Interviewer: The target is a PaaI family thioesterase from Microbacteriaceae: MTGTRLRPMRQDHDLEVLLRTPIHEHMGLREAEPGNPDAGLMLVCERPIANNSLMLHGGMIATSIDCAAAYAMFPTLSDDEVIMTSSLSISYMRPVPIGSEVRIRAEIVRRGRNTAFLTVTVRVGEKLIATAQIVKSIVHLDED

The starting binder is an antibody Fv: VH: QVQLQESGPGLVAPSQSLSITCTVSGFSLTRFRVNWVRQPPGKGLEWLGMIRTSDKAYYNSALKSRLSISKDNSKSQVFLKMNSLHTDDTARYYCARDRSNVMLYWGQGTTVTVSS VL: DIVLTQSPASLSASVGETVTITCRASGNVHETLAWYQQKQGKSPQLLVYYADDLADGVPSRFSGSGSGTQYSLKINSLQPDDFGSYYCQHFYTLRTFGGGTKLEIK

Folding the sequences together gives this model.
């Protein structure tokens, strides 16, 4: 590959493309309220994403948080911008049994030129399952 | 370097359609978005819409029913069409290229007068 | 849609003075706010973006500030070349310009 330069930095910011990413499809992630991006994402906990105790895997919660953050960020990104997660801090509060409907909602706290800060909540009904803080780096593609 | 130039009809009758072409150089339409902005004489700037590298276009909600933005990447051209013109559509029309969500590079603009 | 209310609409000041122009958003734009200068007969030019980042080549006597719904552009030590119109613009998801401020040099 030394003779071929890949362009791995360009990112498609279409929300349908985000949700059709294989891992996100596997998890059953979808818009919580179609046509209302402020409502965030949802999934139903099913066996393929459950841990050995038949609860939603903590790694799947983390992935859903990261996806919800991208879901909130993508409408704010220009085509010359790429986001990458710089840090993710999660406080897990309650387990999520199989069959539970999970809602994941990210909120942008600050959208700077090079860095965005978000908070994310994860709920089943009214019960708070997890909270998170996430920092996204914003990389700017070269002009040529 | 990066350049944008608008070309339009100059004078158009009411109820007709406006077509403006933005010809770009120094960058590829596959890599950067282009915005359309207008300015009526003696008035402020009004954002009309933008077209993304994916050809998806977004519009000012107040004008959306009358606007269409498209492009031809191989010709380095972006097109603005506005239907059902009224005299209030008289303005200088600009195209501008995004960088980091802001319009860093602007064309000179082209004046369109809507009059009988 | 987020509405930007810019004040004052016009302003007269002398060379050497400091002026401040304000921009109020009807909803939080999370610092996705820009300022443009437009000199008579010319295209707009970017001055500030992301509330407080100066565009390349802009003199340091210009500064932006603000957060949430309240933003300002400050011009220290006005120069003759600073007269013209100034516009704020948010770019959170779509775009809206403020109504503009015409700065006239006495």

Where do they meet?

Designer: Heavy-chain residues (H:) face acidic loops around D79, D80 and E143, while light-chain residues (L:) cover P75, T76, I108 and the basic R110, R111 and R113. Unprefixed residues are the target's, and numbering is sequential along each chain. Every structure here, and every gain, loss or tie, is computed rather than measured.

Interviewer: What happens with L:E31N/L:Y49V?

Designer: L:E31 grazes V109, R110 and R111, and framework residue L:Y49 lies against R113 with a hydrogen bond. The design outperforms the start in silico and becomes the running best. Both new residues make only faint contact, while the heavy chain gains hydrogen bonds to S78 and D80. Those may reflect a better overall fit, though neither substitution can be credited alone.

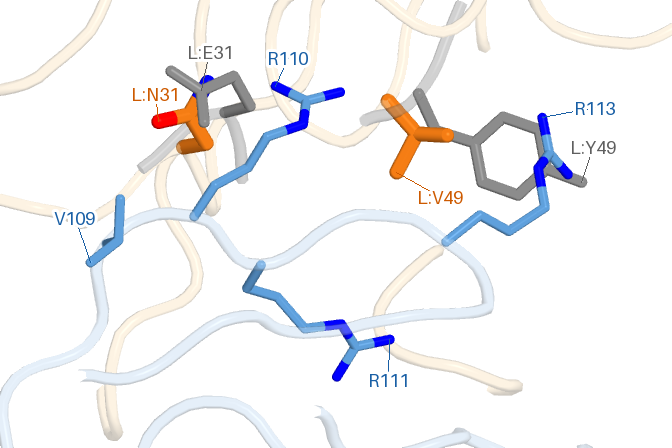
L:E31N/L:Y49V beside V109, R110, R111 and R113, with old side chains gray, new ones orange and target residues blue. Dashes in these pictures mark polar contacts in a single prediction; the text follows the consensus of the predictions, so the two can differ.

Interviewer: And L:D52W/L:F91Y?

Designer: L:D52 in CDR-L2 forms a salt bridge with R110, and L:F91 in CDR-L3 brushes P75 and T76. This underperforms the running best by far, with no reliable pose to inspect. Replacing a charge partner with bulky tryptophan is a plausible cause.

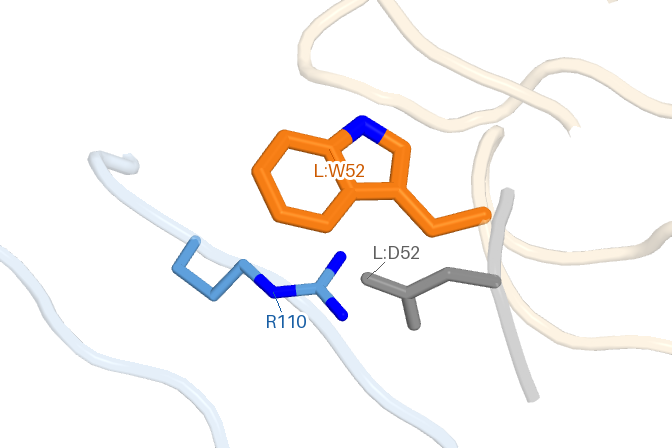
L:D52W beside R110.

Interviewer: What about H:F32Y/L:V49Y?

Designer: H:F32 in CDR-H1 rests on D80 and E143, while L:V49 hardly reaches R113. The pair underperforms. L:Y49 recovers its R113 hydrogen bond, but H:Y32 keeps only E143, and two heavy-chain bonds to S78 disappear. Those losses may outweigh the restored contact.

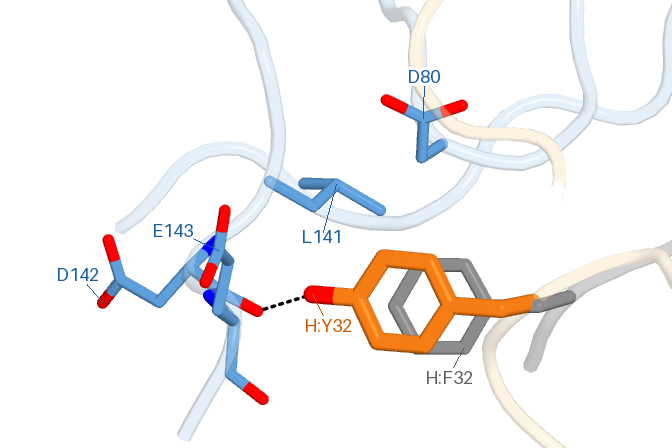
H:F32Y with D80, L141, D142 and E143.

Interviewer: How does H:R31K/H:D98N/L:H30Q fare?

Designer: H:R31 hydrogen-bonds to R10 and the D142 and E143 backbone, and touches D144. H:D98 in CDR-H3 bonds to S78 near the like-charged D80, and L:H30 in CDR-L1 sits on I108. In silico, the design underperforms heavily. No dependable pose emerges, so contacts cannot explain why such mild substitutions cost so much.

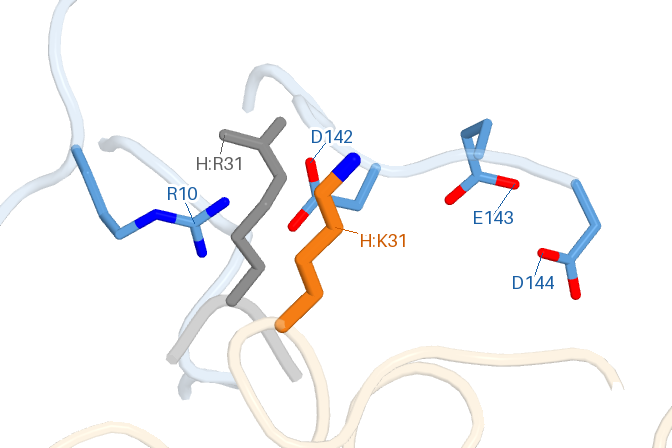
H:R31K with R10, D142, E143 and D144.

Interviewer: And H:T53K/L:Y50S?

Designer: H:T53 in CDR-H2 hydrogen-bonds to D79 through both backbone and side chain. L:Y50 bonds to R111 and lies across R111, G112 and R113. The design underperforms by a wide margin, despite new contacts elsewhere with D12 and T76. Lysine touches R10 and D79 without those hydrogen bonds, and serine reaches only G112. Probably a short hydroxyl suits D79, and a broad ring suits the arginine stretch.

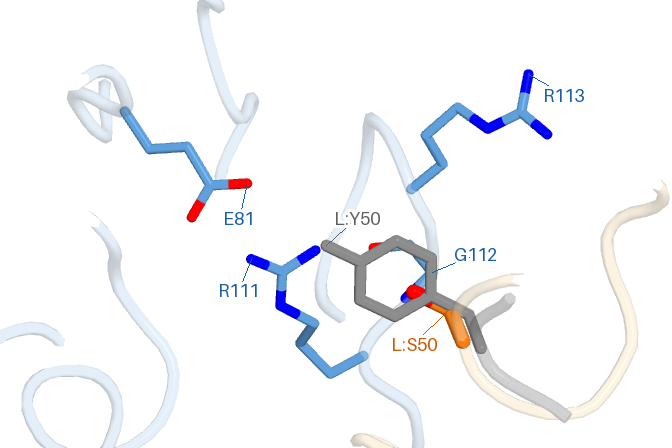
L:Y50S with E81, R111, G112 and R113.

Interviewer: What of H:N101Y/L:V49P/L:L54V?

Designer: H:N101 in CDR-H3 hydrogen-bonds to E81 and the T76 backbone and leans on S78. Both light-chain residues skim R113. This greatly underperforms the running best and yields no trustworthy pose. Tyrosine may crowd a polar spot, or proline may distort the framework.

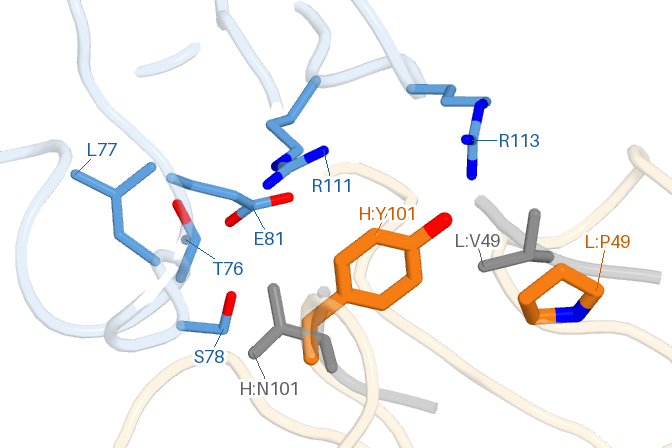
H:N101Y/L:V49P with T76, S78, E81 and R113.

Interviewer: And H:F32P/H:R52K/L:A55H?

Designer: H:F32 contacts D80 and E143, H:R52 forms a salt bridge with D79, and L:A55 just reaches R113. The combination underperforms in silico. Proline and histidine hold no steady contact, and lysine only grazes D79. H:R33 picks up a D79 salt bridge, apparently too little to offset the thinner contact from S78 to D80.

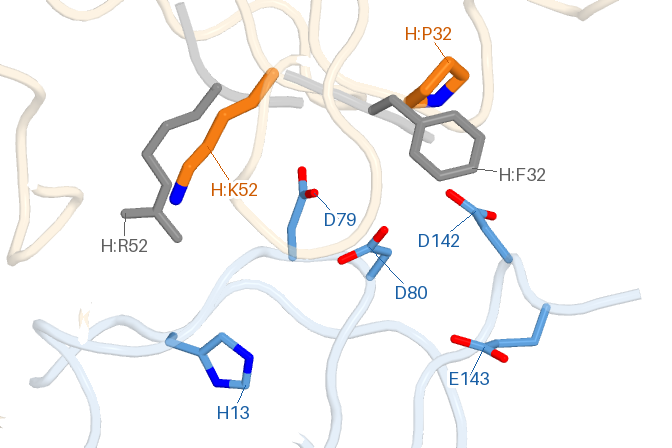
H:R52K/H:F32P with H13, D79, D80 and E143.

Interviewer: What does H:N101K/L:N31Y/L:L54V do?

Designer: H:N101 bonds to T76 and E81, while L:N31 brushes V109 through R111 and L:L54 brushes R113. The design underperforms severely, leaving no credible pose. H:N101 and L:L54 have now changed together twice, so neither is isolated, but losing asparagine's hydrogen bonds seems the likelier problem.

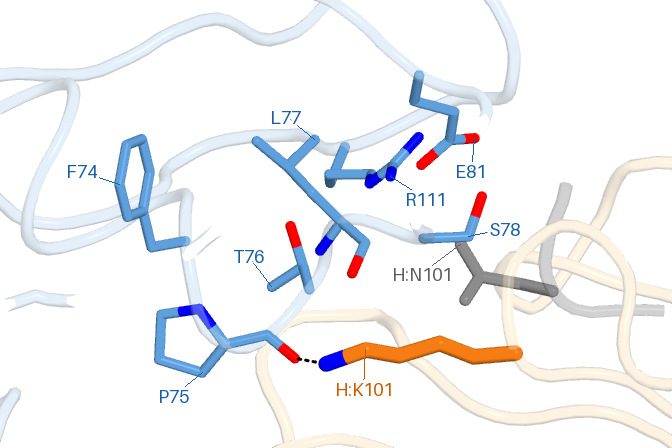
H:N101K with P75, T76, S78 and E81.

Interviewer: And H:V102I/L:T93R?

Designer: H:V102 in CDR-H3 has no steady contact, and L:T93 in CDR-L3 shares a backbone hydrogen bond with P75. This outperforms the running best in silico, and both substitutions carry forward. Arginine keeps that bond and also lies against P75, while isoleucine grazes R113. H:S54 gains a bond to D12 and L:H30 a backbone bond to R111, although H:R52 loses its D79 salt bridge. Arginine's long aliphatic stem may suit the proline ring.

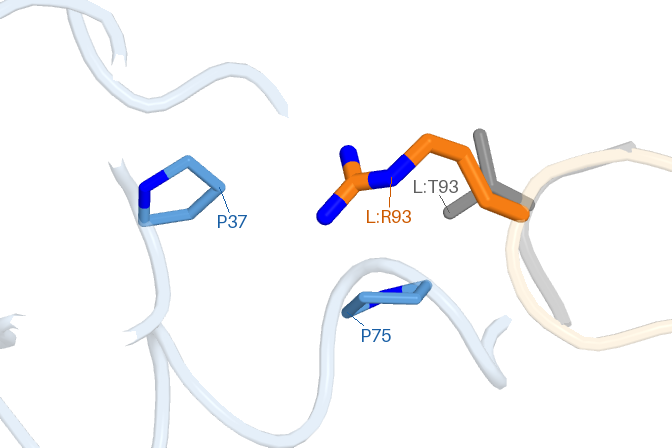
L:T93R with P37 and P75.

Interviewer: How about H:R99K/H:N101R/H:I102L?

Designer: H:R99 in CDR-H3 forms salt bridges with D80 and E143 and bonds to the L141 backbone. H:N101 bonds to the T76 backbone, and H:I102 skims R113. The trio underperforms by far. Lysine keeps D80 and L141 but loses E143 and approaches the positive R10. H:R101 bonds instead to the P75 and L77 backbone, and leucine has no steady contact. Arginine's wide guanidinium at H:99 probably spans two acids better than lysine's amine.

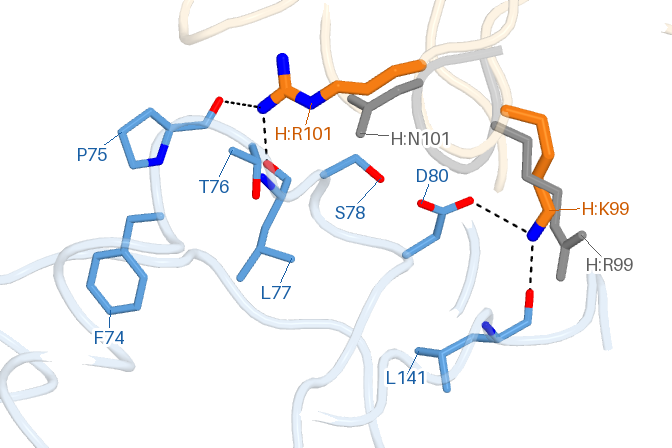
H:R99K/H:N101R with P75, T76, L77, D80 and L141.

Interviewer: And H:K56R/H:Y58L/L:H30Y?

Designer: In CDR-H2, H:K56 faintly contacts D12 and D14, and H:Y58 has no steady partner. L:H30 rests on I108 and bonds to the I108 and R111 backbone. In silico the design outperforms the running best and replaces it. H:R56 forms salt bridges with both aspartates, while H:L58 stays out of contact. L:Y30 loses the I108 hydrogen bond but keeps the rest. The salt bridges are the likeliest benefit, though they are not tested alone.

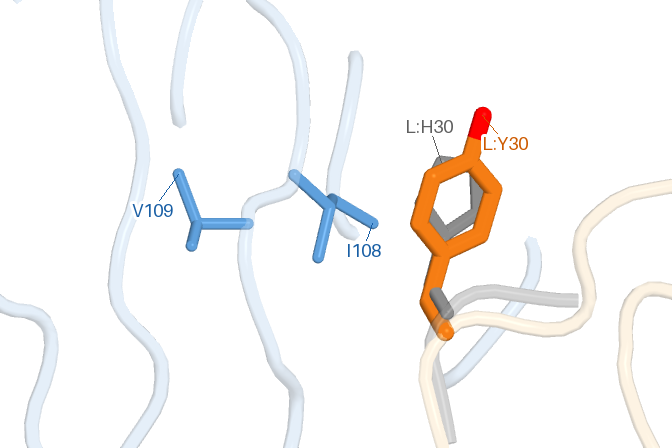
L:H30Y with I108 and V109.

Interviewer: What happens with H:R56M/L:R93I?

Designer: H:R56 pairs with D12 and D14, and L:R93 holds P75. The result underperforms by a large margin. Isoleucine preserves the P75 contacts, but methionine finds no steady partner, and H:S54 loses D12. Although H:R52 regains its D79 salt bridge, this suggests that positive charge at H:56 matters.

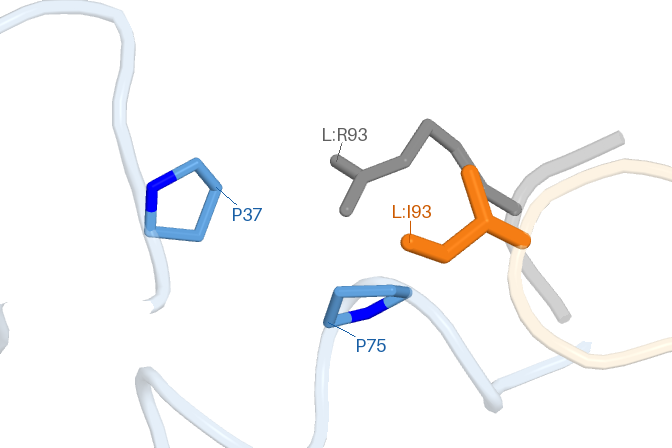
L:R93I with P37 and P75.

Interviewer: And L:Y30R/L:T32G/L:Y50F?

Designer: L:Y30 contacts I108 and the R111 backbone, L:T32 touches T76 and R111, and L:Y50 hydrogen-bonds to R111. This underperforms the running best. Arginine retains only I108, glycine loses contact, and phenylalanine covers R111 through R113 without the hydrogen bond. Each substitution gives up something at R111, which may explain the decline.

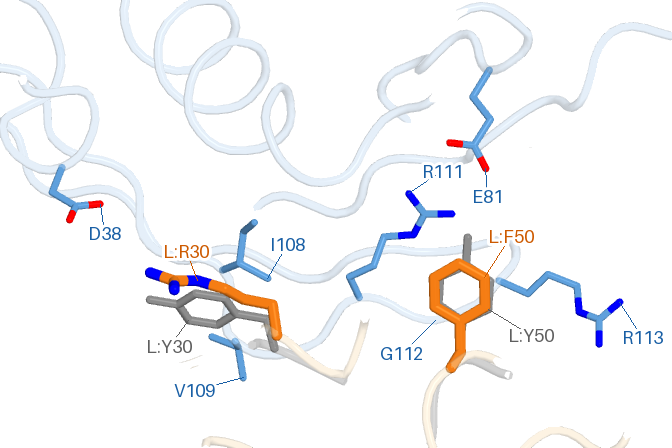
L:Y50F/L:Y30R with I108, R111, G112 and R113.

Interviewer: What about H:R99L/L:V49W?

Designer: H:R99 engages D80, E143 and the L141 backbone, while L:V49 grazes R113. The pair underperforms in silico. Leucine merely rests on D80 and D142, and tryptophan lies against R113. The added ring contact probably cannot repay two lost salt bridges.

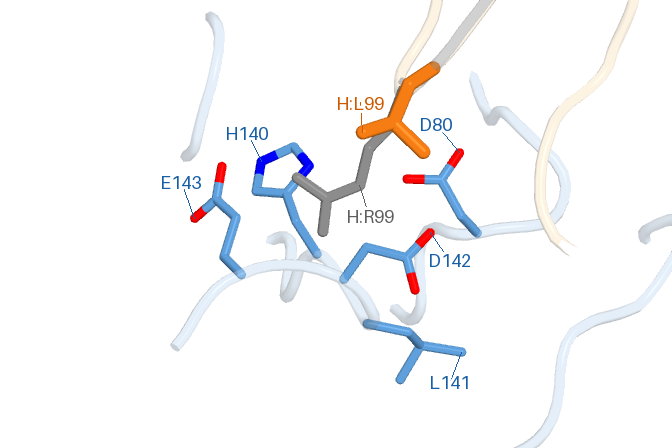
H:R99L with D80, L141, D142 and E143.

Interviewer: Which design is best overall?

Designer: The one carrying H:K56R/H:Y58L/H:V102I and L:H30Y/L:E31N/L:Y49V/L:T93R. It far outperforms the start in silico, with a confidently predicted interface: VH: QVQLQESGPGLVAPSQSLSITCTVSGFSLTRFRVNWVRQPPGKGLEWLGMIRTSDRALYNSALKSRLSISKDNSKSQVFLKMNSLHTDDTARYYCARDRSNIMLYWGQGTTVTVSS VL: DIVLTQSPASLSASVGETVTITCRASGNVYNTLAWYQQKQGKSPQLLVVYADDLADGVPSRFSGSGSGTQYSLKINSLQPDDFGSYYCQHFYRLRTFGGGTKLEIK

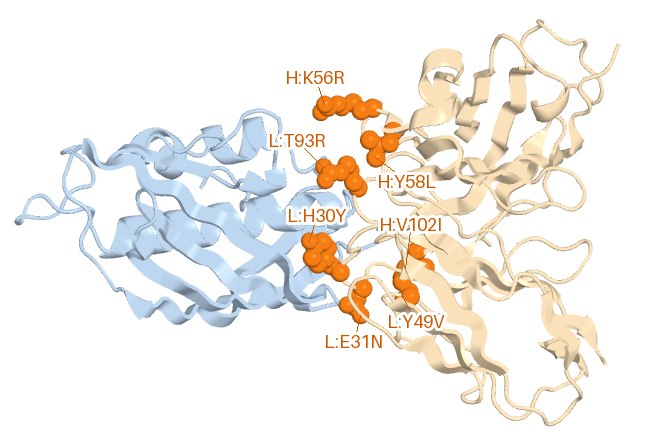
The whole final complex, with the target pale blue, the binder pale orange and side chains that differ from the start as orange spheres.

Interviewer: What does this target want from a binder?

Designer: Substitutions come in groups here, so individual preferences remain inferences. On the heavy chain, the predictions favor arginines that each reach two acids: H:R56 for D12 and D14, and H:R99 for D80 and E143. Compact polar residues supply hydrogen bonds around them, with H:T53 at D79, H:S54 at D12, H:S100 at D80 and H140, and H:N101 at T76.

On the light chain, they favor L:D52 and L:D53 opposite R110 and R113, and both the ring and hydroxyl of L:Y50 at R111, supported by L:Y30 and L:T32. L:R93 covers P75 with its long side chain.

Designs fare worse in silico when they replace either of those heavy-chain arginines, enlarge H:N101, alter H:F32, or strip contacts from R110 and R111. Extra contact alone is no guide, since both designs that put an aromatic ring back at L:49 touch R113 more and still underperform.